Designing a minibinder for the SKP1-like protein of Canna indica

The binder covered a largely helical surface toward the C-terminal end of the SKP1-like protein from Canna indica, where aliphatic and aromatic side chains lie among scattered charges.

Target sequence: MASEEGKTKMVTIRCSDGVEFEVDAAVCSLSQTISYIIEDCGHQETISVPLPHVDSLTFGKILTYMTKHTSKAPINEKNLKAWDAEYMEIDRDTLYNLLLASNYMEIEDLVHLCAAKAADMIRGKQPEEIREIFNIKNDFTPEEEEEVRKVYAWALN

Starting binder, 84 residues: MKDIIKLLRKFVKERREDAKEVYEELKEEFGEENAKDLLIVLLLMRRSPHDEPSKLFFYYVAKYLFSRMKGSGGEVIREFFLRQ

The two are predicted to dock like this:
């Protein structure tokens, strides 16, 4: 039984754009990265966690996920799956940043959720479409471009 | 079947091997539609040494795709992704 019942330990999250969030440490427990930092600073009453590669828009989205998945309210497994599906109704830039940020923060289940959505978006598309969807530089050499083109032309015929 | 791990290492990590041969092996093991999606993701994953975020992104997409595949999918995860 928790001897400090009712006392919420708070962590200040400092995003790459300078925005700060005050978050319940229990909610942040899904992030192994934040958990390690809290452990290293365990004697301090005020803990500040910098996230130099996660902006406030992306962190806000992650915080929504962490809050839902650490909720103590009874949740039907089907309802949680439906929530996750609705949560993943996001544009391509948000998805890309979300996957990378969740990996940096070591939130394994969120990484897998993002990868699943990305795979759905990629299904049946051409490489140039995928690069456009995810705003990825085309750094294929002419030889690599021809190789890809041959595979698609050859496989589609 | 056991050749698929070796082929993936050559194709992705050593940047060797004919994409057509990789595609045909993927098609035989996982089916045509899966092979097309896998090939493109693998090509994007092995790309640019100067774009680590996109390589990492497609690494996880490829890993997810293999995790959903019957047959050799689990072996690919264990031997190719976890043995990095």
């Amino acid at each position: 039984m928790a001897s400090e019942e009712g006392k919420t330990k708070m962590v200040t999250i400092r995003c790459s754009d300078g925005v700060e969030f005050e978050v319940d440490a229990a909610v942040c427990s899904l992030s192994q990265t934040i958990s390690y930092i809290i452990e290293d600073c365990g004697h301090q009453e005020t803990i500040s966690v910098p996230l130099p590669h996660v902006d406030s828009l992306t962190f806000g989205k992650i915080l929504t996920y962490m809050t839902k998945h650490t909720s103590k309210a009874p949740i039907n497994e089907k309802n949680l799956k439906a929530w996750d599906a609705e949560y993943m109704e996001i544009d391509r830039d948000t998805l890309y940043n979300l996957l990378l940020a969740s990996n940096y923060m070591e939130i394994e289940d969120l990484v897998h959720l993002c990868a699943a959505k990305a795979a759905d978006m990629i299904r049946g598309k051409q490489p140039e479409e995928i690069r456009e969807i995810f705003n990825i530089k085309n750094d294929f050499t002419p030889e690599e471009e021809e190789e890809v083109r041959k595979v698609y032309a050859w496989a589609l015929n | 079947m056991k050749d698929i791990i070796k082929l993936l290492r050559k194709f992705v990590k050593e940047r060797r091997e004919d994409a057509k041969e990789v595609y045909e092996e993927l098609k035989e093991e996982f089916g045509e539609e899966n092979a097309k999606d896998l090939l493109i993701v693998l090509l994007l994953m092995r790309r640019s040494p100067h774009d680590e975020p996109s390589k990492l992104f497609f690494y996880y997409v490829a890993k997810y795709l293999f995790s959903r595949m019957k047959g050799s999918g689990g072996e690919v995860i264990r031997e190719f992704f976890l043995r990095q």

All structures and outcomes were computed rather than measured, with each effect judged by comparing scores of predicted interfaces. Each design was built on the template, meaning the best binder so far. Below, three-letter names denote target residues unless marked as the binder's.

The first design changed serine 54 to tyrosine and leucine 65 to serine, both in the binder's fourth helix. The serine's backbone had hydrogen-bonded to Tyr96, and the leucine had touched Ala119. Predicted binding was greatly reduced. No reliable pose emerged, so crowding at 54 could not be separated from lost nonpolar contact at 65.

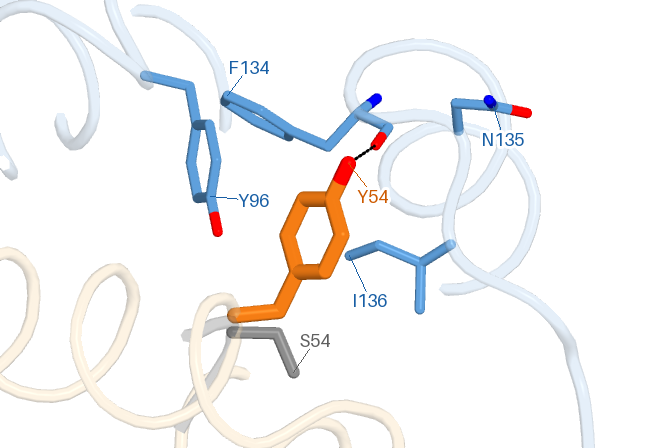
Serine 54 to tyrosine near Tyr96 and Ile136, with the old side chain gray, the new one orange and target residues blue. The close-ups each come from a single predicted structure, whose polar contacts are dashed; the text goes by what most predictions agree on, which may be fewer bonds.

Next came leucine 39 to phenylalanine, in the third helix against Val151, and tyrosine 60 to glutamine, in the fourth against Leu99, Asn103 and Val111. Predicted binding improved, and this became the template. The phenylalanine also reached Val148, while the glutamine kept the tyrosine's hydrogen bond to Asn103. A slimmer polar side chain may have suited this partly polar site.

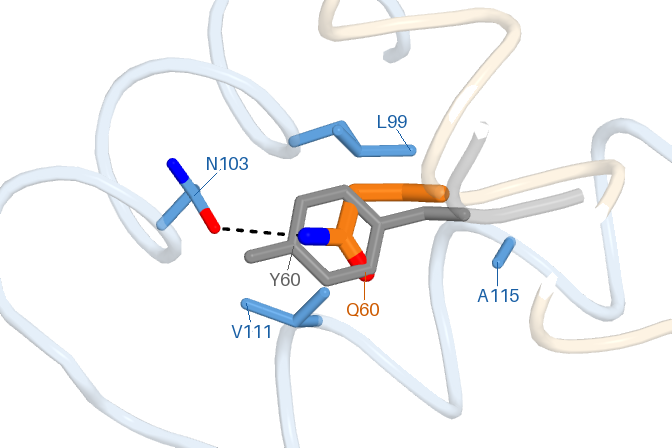
Tyrosine 60 to glutamine beside Leu99, Asn103 and Val111.

Reverting phenylalanine 39 to leucine, beside Val148 and Val151, was paired with serine 54 to methionine, where the serine hydrogen-bonded to Tyr96. Predicted binding was unchanged. The Val148 contact disappeared, while methionine kept the backbone bond and touched Ile136. This hinted that glutamine 60 drove the earlier gain, unless methionine masked a loss.

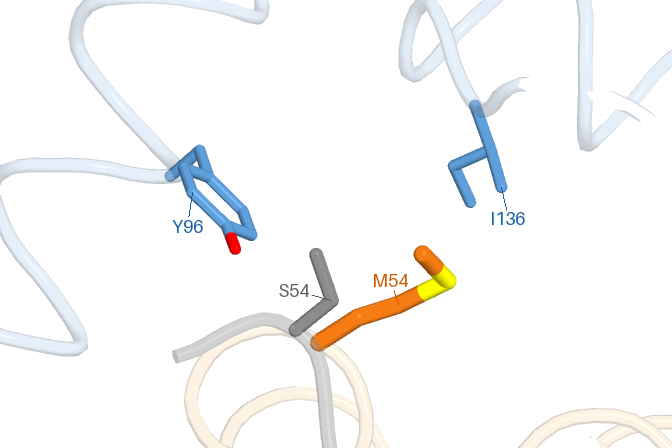
Serine 54 to methionine near Tyr96 and Ile136.

Another design combined lysine 20 to threonine, tyrosine 23 to phenylalanine and phenylalanine 58 to isoleucine. The first two, in the second helix, had rested on Trp154, and the third on Ile122 and Ile136. It was expected to be a weaker binder. Positions 20 and 23 left Trp154, and 58 left Ile122, so thinner nonpolar packing was a plausible cause.

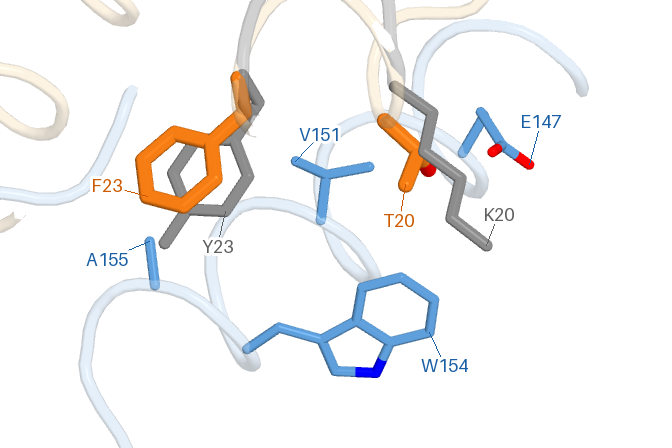
Tyrosine 23 to phenylalanine and lysine 20 to threonine near Val151, Trp154 and Ala155.

Glutamate 32 to aspartate accompanied phenylalanine 57 to asparagine and tyrosine 64 to aspartate. The glutamate had grazed Ala155. The phenylalanine had sat among Tyr96, Leu99, Ala118 and Phe134, and the tyrosine across His112, Ala115, Ala116 and Ala119. By the model, this design was far less likely to bind, and it had no dependable pose. Small polar groups probably could not replace two rings on mostly hydrophobic surfaces.

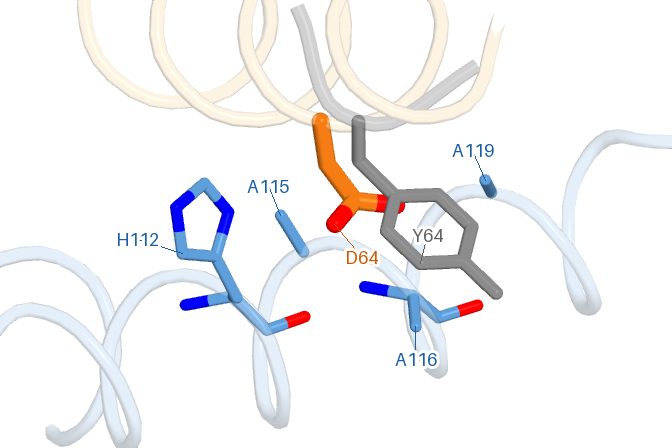
Tyrosine 64 to aspartate by His112, Ala115, Ala116 and Ala119.

Leucine 43 to serine, serine 48 to glutamine and phenylalanine 57 to arginine followed. The leucine had touched Phe140 and Val148, the loop serine had brushed Asp139, and the phenylalanine had occupied its pocket. The result was far inferior by the score and could not be placed confidently. Burying a charge at 57 was probably costly, as was removing nonpolar bulk at 43.

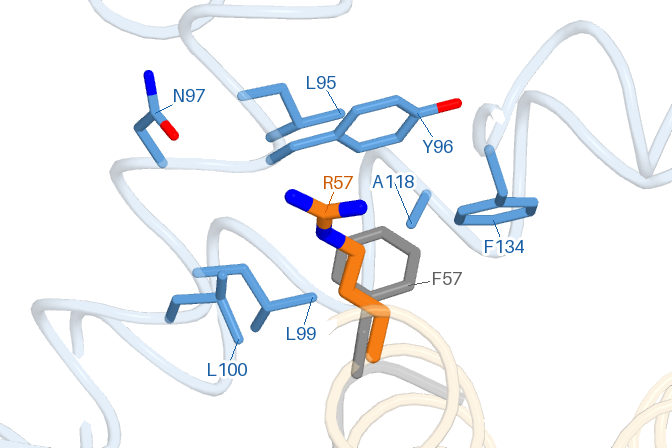
Phenylalanine 57 to arginine among Tyr96, Leu99, Ala118 and Phe134.

Arginine 16 to valine, at a loop position without lasting target contact, came with lysine 20 to arginine at Trp154 and serine 54 to alanine at Tyr96. Predicted binding stayed level. Arginine still lay on Trp154, and alanine kept the backbone bond, suggesting that the serine hydroxyl was dispensable.

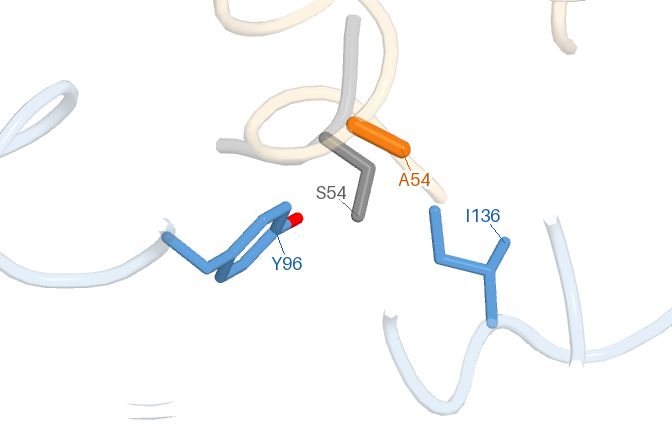
Serine 54 to alanine beside Tyr96 and Ile136.

Lysine 20 to tyrosine, again at Trp154, was tried with arginine 47 to asparagine. That third-helix arginine had touched Phe140 and formed a salt bridge with Glu144. The model saw no real difference. Both ring contacts survived, while the salt bridge vanished, so it apparently contributed little.

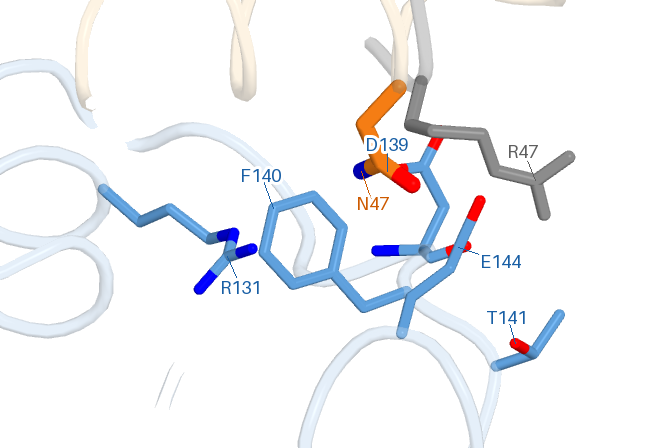
Arginine 47 to asparagine near Phe140 and Glu144.

The next mutations were histidine 50 to phenylalanine, in a loop without stable target contact, phenylalanine 57 to methionine in the pocket, and glutamine 60 to arginine at Leu99, Asn103 and Val111. The design was predicted to bind much worse. Methionine missed Ala118, and arginine left Leu99 while pairing with Glu108. The new salt bridge evidently did not compensate for what may have been poorer packing.

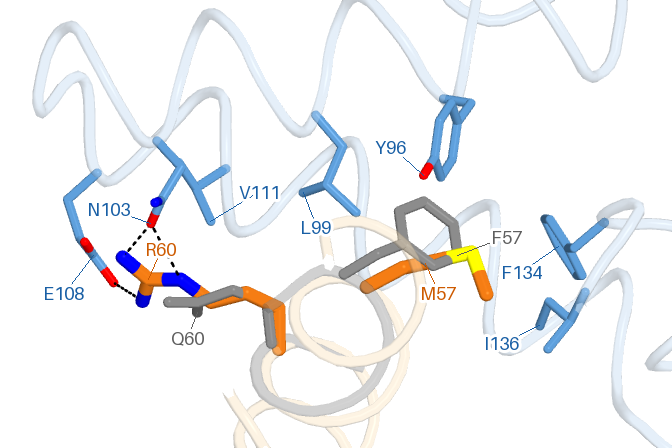
Phenylalanine 57 to methionine and glutamine 60 to arginine near Tyr96, Leu99, Asn103 and Glu108.

Lysine 20 to leucine and serine 54 to isoleucine revisited the contacts with Trp154 and Tyr96. Predicted binding was about the same. Leucine shifted to Lys150, while isoleucine kept the backbone bond and packed against Tyr96 and Ile136. Both positions seemed permissive.

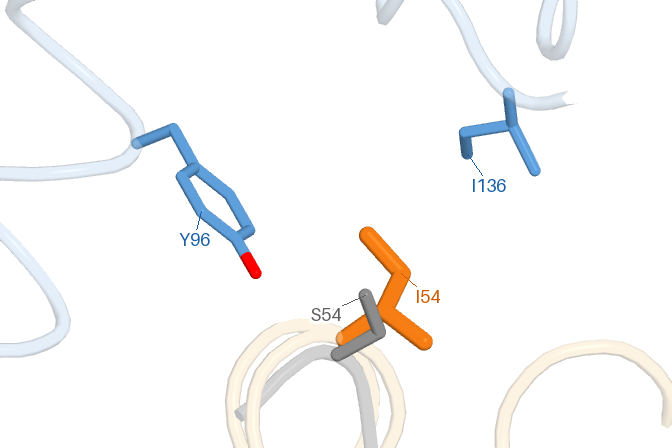
Serine 54 to isoleucine next to Tyr96 and Ile136.

Tyrosine 23 to phenylalanine returned alongside arginine 47 to glutamate and valine 61 to isoleucine. The tyrosine had covered Val151, Trp154 and Ala155, the arginine Phe140 and Glu144, and the fourth-helix valine Ala119. This was expected to be a stronger binder and became the template. Phenylalanine retained Trp154, glutamate formed a salt bridge with Arg131, and isoleucine extended to Ala118 and Ile122. Fuller packing or the new charge pairing could have helped, but neither was isolated.

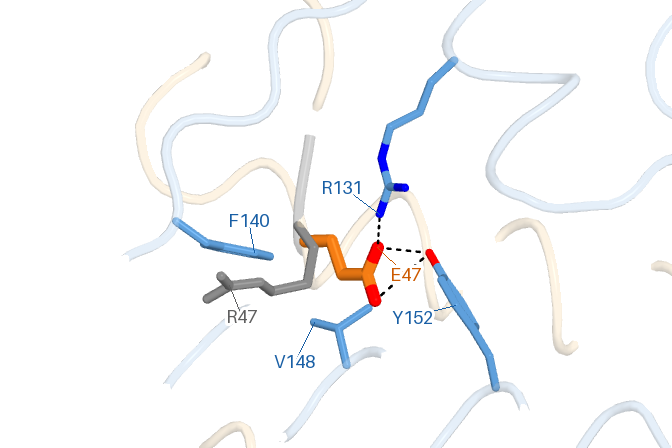
Arginine 47 to glutamate near Arg131, Phe140 and Val148, with the old binder overlaid on the new pose.

Lysine 20 to arginine, at Trp154, was then combined with leucine 42 to alanine and leucine 44 to methionine in the third helix. Leucine 42 had no consistent target contact, whereas leucine 44 met Pro127, Ile130 and Arg131. Predicted binding was reduced. Methionine lost Arg131, and arginine only skimmed Trp154. Since arginine 20 had been tolerated before, a looser fit at 44 or weakened binder packing at 42 seemed likelier causes.

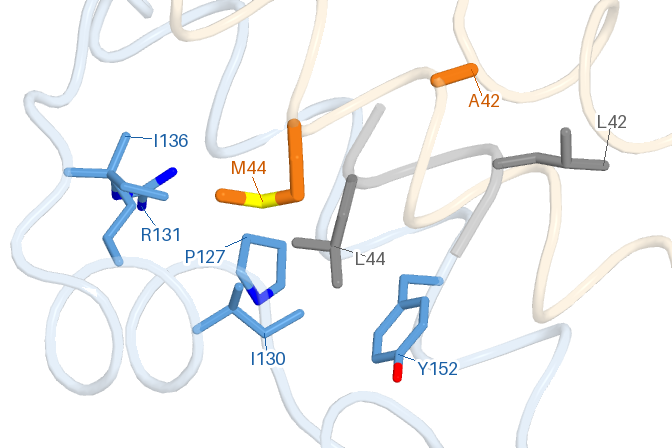
Leucine 44 to methionine and leucine 42 to alanine, with Pro127, Ile130 and Arg131.

Lysine 20 to glutamate, on Trp154, went with leucine 43 to phenylalanine, on Tyr152. The design was comparable by the score. Glutamate stayed on Trp154, and the ring added Pro127 and Val148, but the salt bridge from the binder's Glu47 was lost. These changes may have cancelled, or each mattered little.

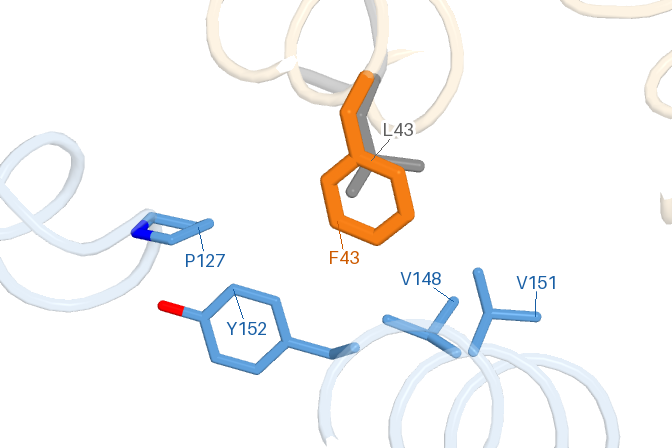
Leucine 43 to phenylalanine among Pro127, Val148 and Tyr152.

Proline 53 to valine joined tyrosine 64 to glutamate and leucine 65 to tyrosine. The proline had lightly touched Tyr96 and Leu100, tyrosine 64 had spanned His112 to Ala119, and the leucine had grazed Ala119. The model rated this less likely to bind. Glutamate hydrogen-bonded to His112 but left Ala119, valine packed more closely, and the new tyrosine bonded to the Ala119 backbone. Losing the ring at 64, or the backbone bond from the binder's Ser54, may have outweighed these gains.

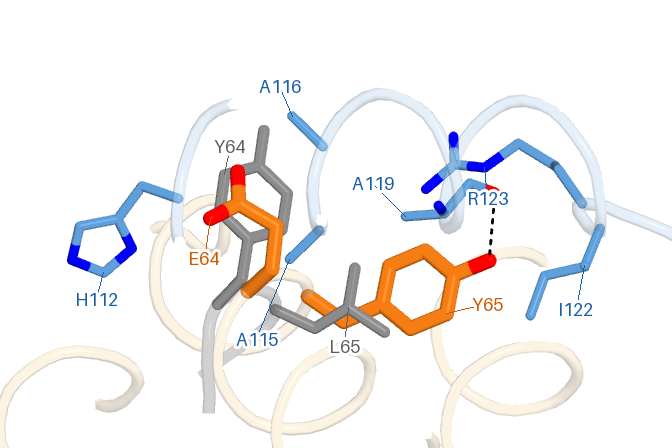
Tyrosine 64 to glutamate and leucine 65 to tyrosine along His112, Ala115, Ala116 and Ala119.

Serine 54 to arginine, at Tyr96 and Ile136, came with phenylalanine 57 to tryptophan in the pocket and phenylalanine 58 to leucine at Ile122, Ile130 and Ile136. Predicted binding fell sharply. Arginine's backbone no longer bonded to Tyr96, although the residue bonded to Asn135. Tryptophan added Leu95, and leucine kept only Ile136. The larger ring may have fitted badly while the smaller neighbor left a gap.

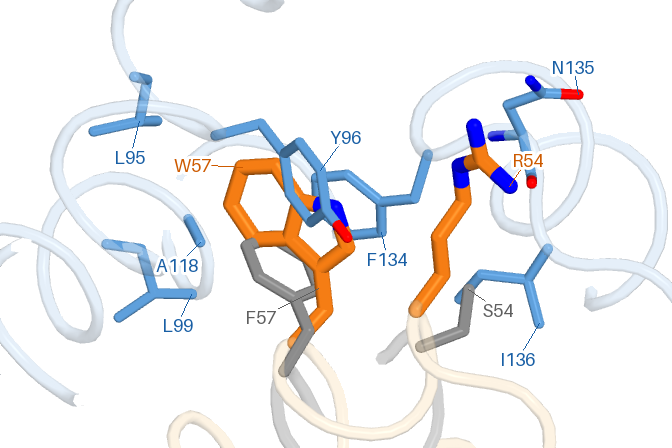
Phenylalanine 57 to tryptophan and serine 54 to arginine near Leu95, Tyr96, Phe134 and Asn135.

Leucine 44 to alanine, at Pro127, Ile130 and Arg131, was paired with leucine 56 to phenylalanine, at Leu100 and Asn103. A much weaker binder was predicted, with no trustworthy pose. A cavity at 44 or crowding at 56 could have been responsible.

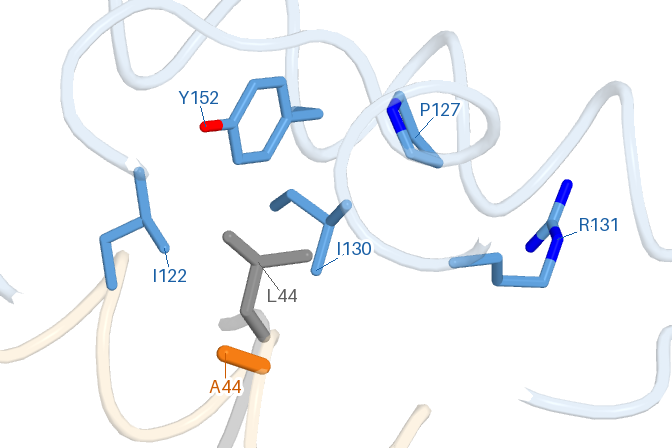
Leucine 44 to alanine near Pro127, Ile130 and Arg131.

The best design overall had a confidently modelled interface and was predicted to bind better than the start. It carried tyrosine 23 to phenylalanine, leucine 39 to phenylalanine, arginine 47 to glutamate, tyrosine 60 to glutamine and valine 61 to isoleucine.

Final sequence: MKDIIKLLRKFVKERREDAKEVFEELKEEFGEENAKDLFIVLLLMRESPHDEPSKLFFYQIAKYLFSRMKGSGGEVIREFFLRQ

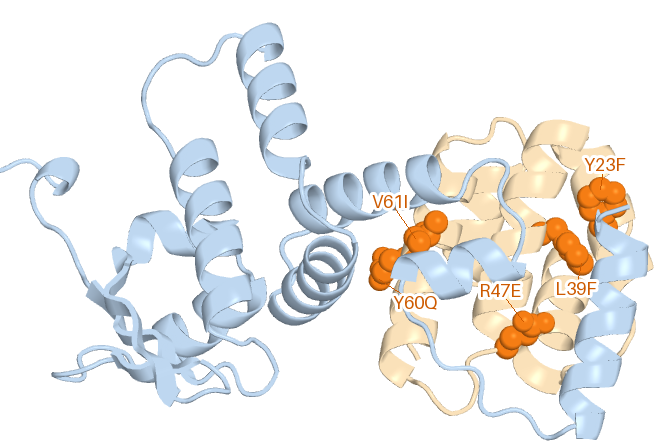
The final complex, with the target pale blue, the binder pale orange and side chains differing from the start as orange spheres.

The predictions favored a binder whose fourth helix supplied closely fitted hydrophobic side chains: phenylalanine at 57 in the Tyr96 and Phe134 pocket, phenylalanine at 58 against Ile122 and Ile136, isoleucine at 61, and tyrosine at 64 over the target's alanines. They also favored glutamine at 60 beside Asn103, leucine at 44 against Pro127 and Ile130, and leucine or phenylalanine at 43. Glutamate at 47 suited Arg131, though that salt bridge appeared dispensable. Position 20 accepted varied side chains, and 54 accepted serine, alanine, methionine or isoleucine with its backbone bond intact. Since mutations came in groups, individual assignments remained inferences. The predictions argued against replacing phenylalanine 57, shrinking 58, altering 44 or putting an acid at 64, and against trading nonpolar packing for extra polar contacts.